Substitutions in a minibinder against 8-oxo-dGTP diphosphatase

The target was a bacterial 8-oxo-dGTP diphosphatase.

Target sequence: MQPLIVTAAIIGRAGEILITRRPEGKRQGGLWEFPGGKLEGGESPAACLCREIREELDLAIRVDTLFDVVHHRYEWGAVLLLAYRCTPLSATIRNLQVAEHRWVPPEALAGFPFLAADLPLLVRLSQPPAHESSR

Starting binder sequence: MSLERFAEYAKELRESGVIDLEQFDELLELAIKIVQGSGPEREKARAKLNEIMPAILRKARERAQ

This is the structural model for those sequences.
């Protein structure tokens, strides 16, 4: 069975990361995640991220570089999570398709109940960067 | 090679600077089409991957030395 391909945006501002809470009526509602969505056919992962973030938050972003690739297996199937570092290009955030959003310093992320697939990203974000690759 | 293993390898190529972000996205798009597509879409994606991958692999070998 082929994995579901999902994109995630690690959106940084002033040393904080944007996280969002899933709406209560959705699968895994109430849990936190890095915003993003399912990759659609004919769309690059970066284009998918820009579209999803605008739809969910009315936020413009620039996709800067690849942060991580995470393979996670749920009971219902596998997810291949493509996570990118991003920079916000606009200031206002609206909760269009999310229950809530927060800007959180990386060291505080562990205090939020996250989707299981996103947990390796929290671990990596809590570590000092070894090297940063250019785009 | 499974899609998951290919994606991890492509991440390593990106992290080492062998490929840039646009190339990473292209490799992933091609791999997805090869694994999940059918007919002409799969064949076209395989041909494109065969076209670009040798130069990428040569660069990766040179940097590993």

Every structure and binding outcome described here was predicted by computation rather than measured.

Variant 1. K11T/I32E/Q36M was made in the starting binder, the first reference. Binder K11 lay against target L66, D68 and V69, forming a salt bridge with D68, while I32 touched target I5 and Q36 touched target Q2. Predicted affinity fell sharply, and no reliable binding pose emerged. Losing the salt bridge or placing a charge beside nonpolar I5 could have been responsible, but the effects were not separated.

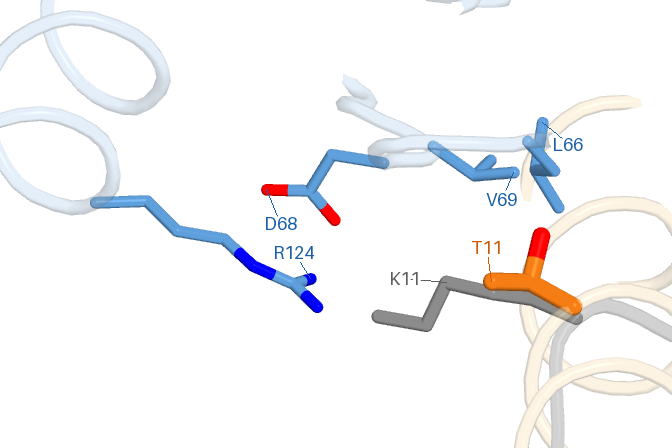
K11T overlaid on the reference pose near target L66, D68, V69 and R124, with the old side chain gray, the new one orange and target residues blue. The close-ups each come from a single predicted structure, whose polar contacts are dashed; some don't hold up in repeat predictions, and the text doesn't count them.

Variant 2. K11E/F24I/D25E altered the same lysine and two residues of binder helix 2. F24 rested on target L66, V69 and Y84, while D25 touched target P45 and hydrogen-bonded to Y84 and the A46 backbone. The combination was predicted to diminish binding greatly, and the binder could not be placed with confidence. Repulsion from target D68, a smaller hydrophobic side chain and a longer acid may each have contributed.

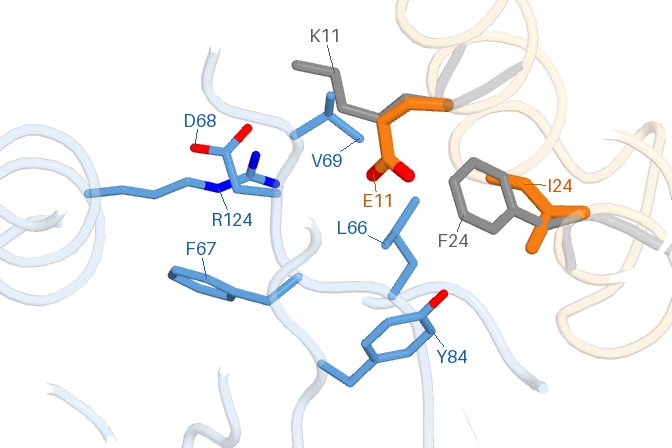
K11E and F24I overlaid on the reference pose near target L66, D68, V69 and Y84.

Variant 3. F24W enlarged the aromatic ring that sat against target L66, V69 and Y84. Predicted affinity rose, and this variant became the reference. In a shifted pose, W24 lay along target L66, F67, D68 and V69. Binder L3 reached target I5, E8 hydrogen-bonded to target H71, and K11 exchanged its packing contacts for a hydrogen bond to the target V69 backbone, keeping its salt bridge. The broader indole probably covered this stretch better, although the other new contacts may also have helped.

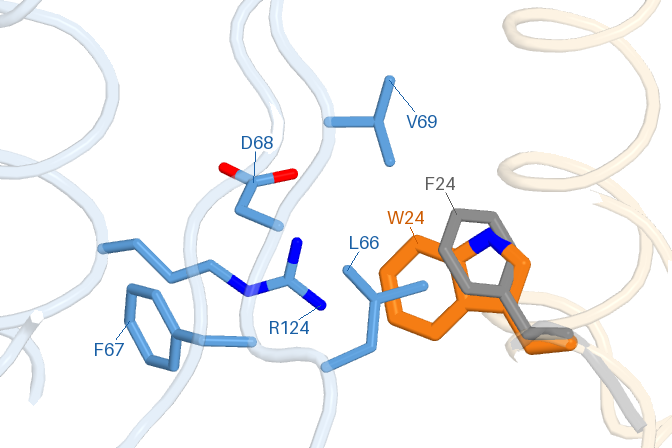
F24W near target L66, F67, D68 and V69, with the earlier binder overlaid on the new pose.

Variant 4. K11E reversed the charge of the binder residue that paired with target D68 and hydrogen-bonded to the V69 backbone, close to the positive R124. Predicted affinity decreased steeply, with no dependable pose. An acid might have seemed a good partner for target R124, but the result suggested that complementing D68 mattered more.

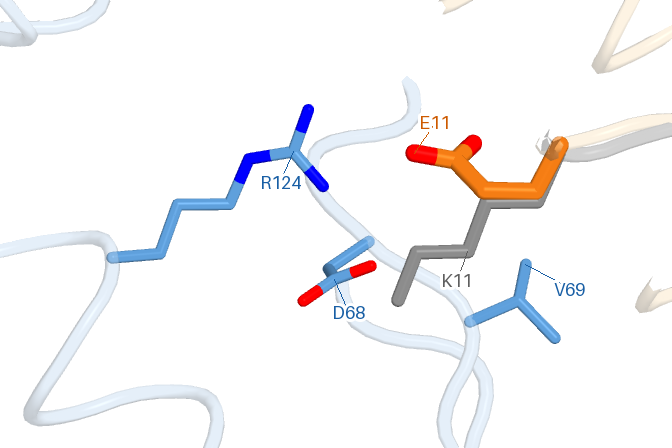
K11E overlaid on the reference pose beside target D68, V69 and R124.

Variant 5. E8F/E29H/A55G placed a substitution in each binder helix. E8 hydrogen-bonded to target H71, E29 touched target P45, and A55 had no consistent target contact. Together they were predicted to boost binding, and all three joined W24 in the new reference. F8 settled against target V69 and H71, H29 touched target E43 and S44 and hydrogen-bonded to the G42 backbone, and G55 remained without a steady partner. As the pose shifted, binder K11 regained packing against target L66 and V69 but lost its hydrogen bond to the V69 backbone, and W24 left target F67. Burying an aromatic ring and removing an acid near target E43 were both plausible gains, though no single substitution could be credited.

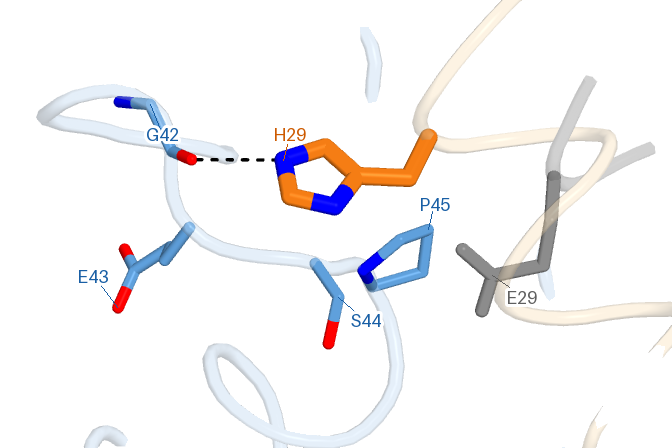
E29H beside target G42, E43, S44 and P45.

Variant 6. E4N put a shorter, neutral amide in place of the binder glutamate lying against target H71. Predicted affinity fell by a wide margin. N4 still touched H71 and formed a hydrogen bond with it, while binder H29 lost its bond to target G42. That loss or the missing charge may have mattered, but the contacts did not readily explain so large an effect.

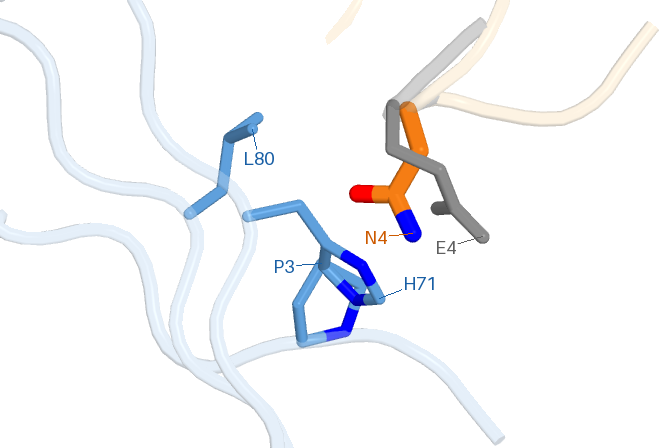
E4N with target P3, H71 and L80.

Variant 7. K11Q/D25E/H29E changed three polar contacts. Binder K11 paired with target D68, D25 hydrogen-bonded to target S44 and the A46 backbone, and H29 engaged the target loop from G42 to S44. The set was predicted to diminish binding severely and gave no trustworthy pose. Glutamine could not form a salt bridge, and the glutamates may have fitted poorly around a loop that already carried the acidic E43.

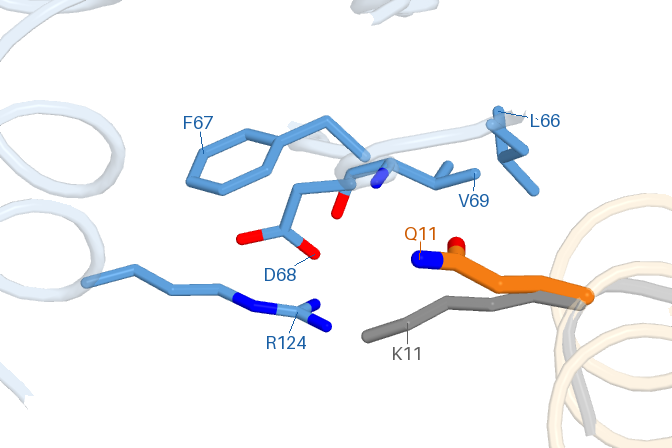
K11Q overlaid on the reference pose near target L66, D68, V69 and R124.

Variant 8. A7I/K11W/H29R introduced larger side chains where A7 met target L80, K11 met target L66, D68 and V69, and H29 met the target's G42 loop. A large decrease in predicted affinity followed, and the new contacts were too uncertain to describe. Crowding and the loss of the salt bridge were both possible causes.

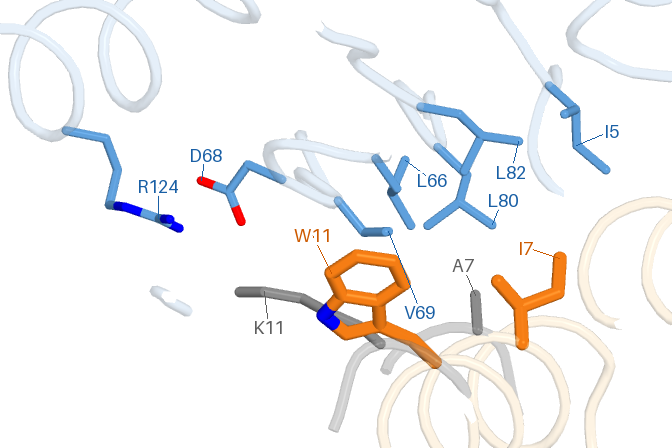
K11W and A7I among target I5, L66, D68, V69, L80 and L82.

Variant 9. K11Q/I32V/K33S neutralized the partner of target D68, shortened the isoleucine touching target I5 and L39, and replaced a lysine with no lasting target contact. Predicted affinity fell far below that of the reference, and the binder's placement was unresolved. The result again fitted a need for positive charge at binder position 11, although the other substitutions could have contributed.

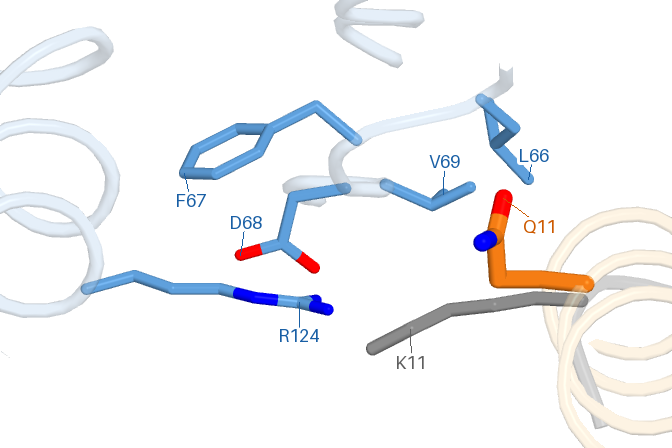
K11Q superimposed on the reference pose beside target L66, F67, D68 and V69.

Variant 10. H29R alone replaced the histidine that hydrogen-bonded to the target G42 backbone and touched E43 and S44. It was predicted to diminish binding. R29 kept only the contact with S44 and formed no salt bridge with E43. The compact imidazole probably suited this loop better than a long, flexible cation did.

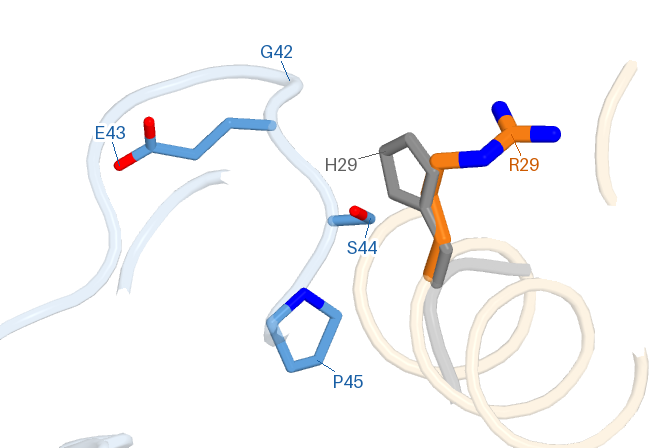
H29R beside target G42, E43, S44 and P45.

Variant 11. A7M lengthened the small binder side chain facing target L80. Predicted affinity decreased markedly. M7 still touched L80, and binder L28 gained contacts with target P45 and L82, but L21 lost target V63 and T65, and D25 lost its hydrogen bond to target S44. Extra bulk on helix 1 apparently disturbed the seating of helix 2.

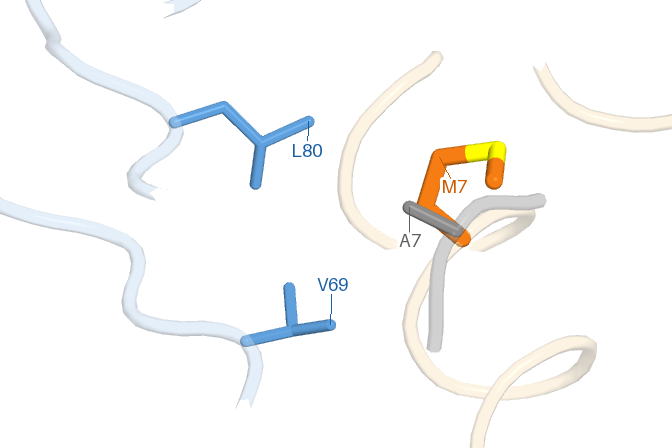
A7M with target V69 and L80.

Variant 12. E4H/L21W/D25R changed the glutamate on target H71, the leucine on target V63, T65 and Y84, and the aspartate bonded to target S44 and A46. Predicted affinity fell heavily, leaving no credible pose. Aspartate is well suited to accept hydrogen bonds at the start of a helix, where target A46 sat, and arginine probably could not fill that role. The other two substitutions may have added to the loss.

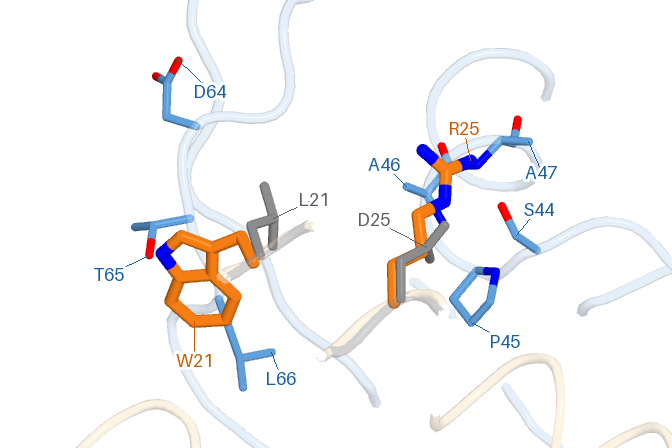
D25R and L21W overlaid on the reference pose near target S44, P45, A46, T65 and L66.

Variant 13. F8E/K11E/H29I replaced the ring lying on target V69 and H71, the lysine paired with target D68, and the histidine bonded to target G42. These substitutions were predicted to diminish binding strongly, and no clear arrangement of the complex emerged. Giving up aromatic packing, a salt bridge and a hydrogen bond together was the likely reason.

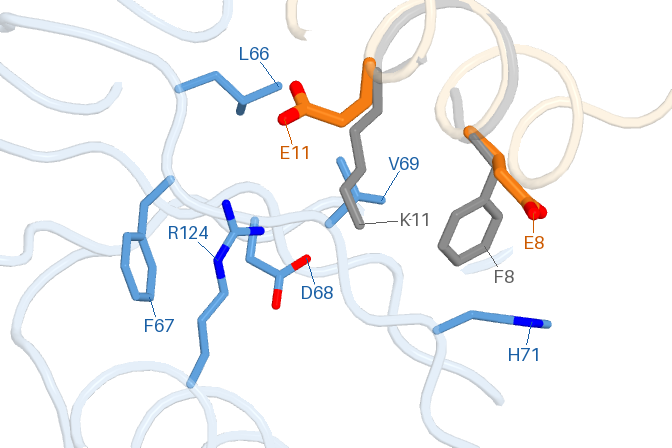
K11E and F8E overlaid on the reference pose near target D68, V69, H71 and R124.

Variant 14. D25E added one methylene to the binder acid that hydrogen-bonded to target S44 and the A46 backbone. The decrease in predicted affinity was large. The pose shifted, E25 only grazed target L66 and Y84, binder F8 lost target V69 and H71, and K11 lost target L66. Because the charge was unchanged, the site seemed to depend on aspartate's shorter reach.

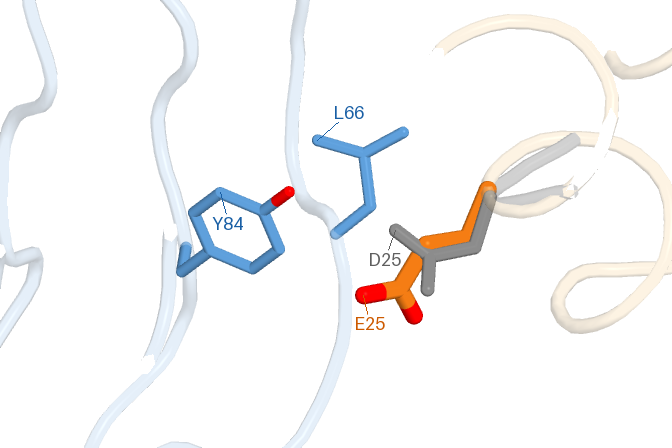
D25E near target L66 and Y84, with the earlier binder overlaid on the new pose.

Variant 15. K11E was tested alone in the reference that now carried F8 and H29, where the lysine touched target L66 and V69 and paired with D68. Predicted affinity again fell sharply, and the binder had no well-defined position. The contacts added since variant 4 apparently could not offset an acid facing D68.

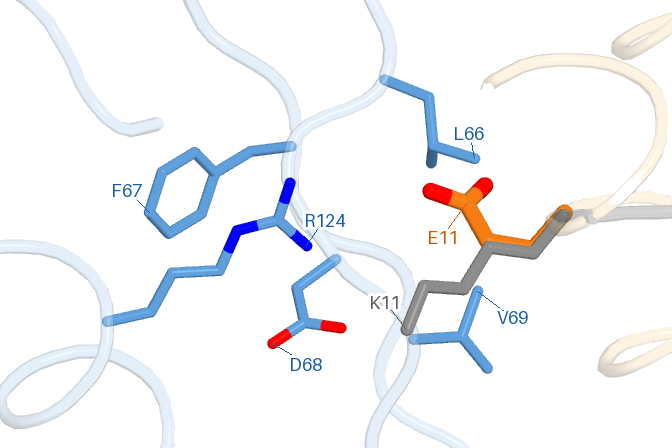
K11E superimposed on the reference pose near target L66, D68, V69 and R124.

Variant 16. K11R/L21S/H29E exchanged the cation facing target D68, the leucine on target V63, T65 and Y84, and the histidine on the target's G42 loop. The trio was predicted to diminish binding greatly. In a shifted pose, R11 retained the salt bridge, but S21 made no steady contact and E29 touched only target P45. Binder W24 gained target F67 while losing V69 and its hydrogen bond to Y84. The salt bridge therefore seemed insufficient when other contacts were lost, although arginine's own effect was not isolated.

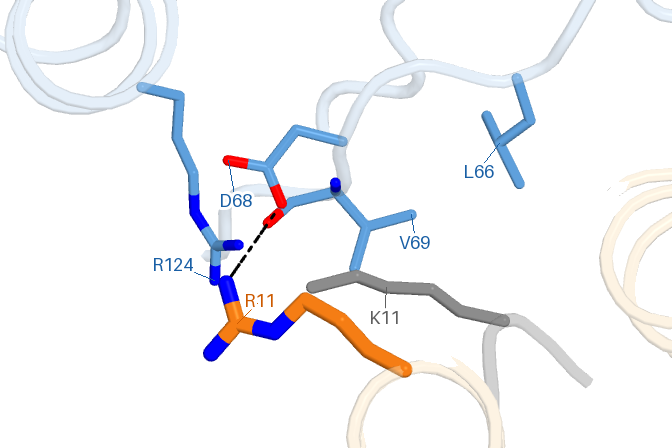
K11R with target L66, D68, V69 and R124.

The best design overall was variant 5, which carried E8F/F24W/E29H/A55G and had a much higher predicted affinity than the starting binder.

Final binder sequence: MSLERFAFYAKELRESGVIDLEQWDELLHLAIKIVQGSGPEREKARAKLNEIMPGILRKARERAQ

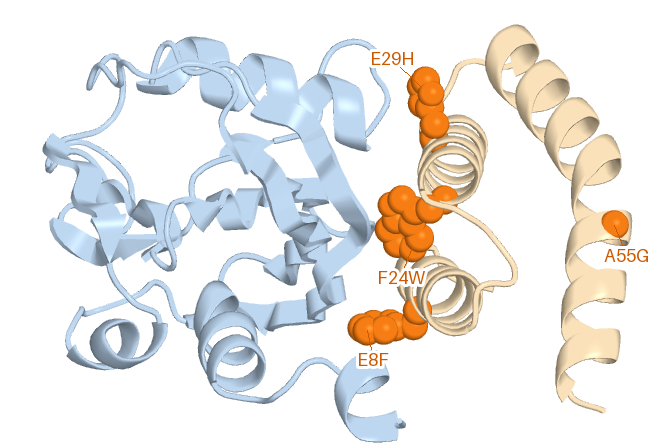
The final complex, with the target pale blue, the binder pale orange and the side chains that differ from the start as orange spheres.

The predictions favored a binder that covered the target stretch from V63 to H71 with helices 1 and 2. Tryptophan was preferred to phenylalanine at binder position 24, where it ended up against target L66 and V69 with a hydrogen bond to Y84. Hydrophobic F8 and L21 extended this packing, though neither was tested alone. Lysine at position 11 paired with target D68, and E15 paired with target R124. Around the target's G42 to A46 segment, the favored binder residues were a short aspartate at 25 and a hydrogen-bonding histidine at 29. A small alanine at 7 suited target L80, and glutamate at 4 was preferred to asparagine beside target H71.

The predictions argued most clearly against an acid at binder position 11, added bulk at 7, a longer acid at 25 and asparagine at 4, and less strongly against arginine at 29. Even conservative substitutions could greatly lower predicted affinity, so side-chain length deserved as much attention as charge.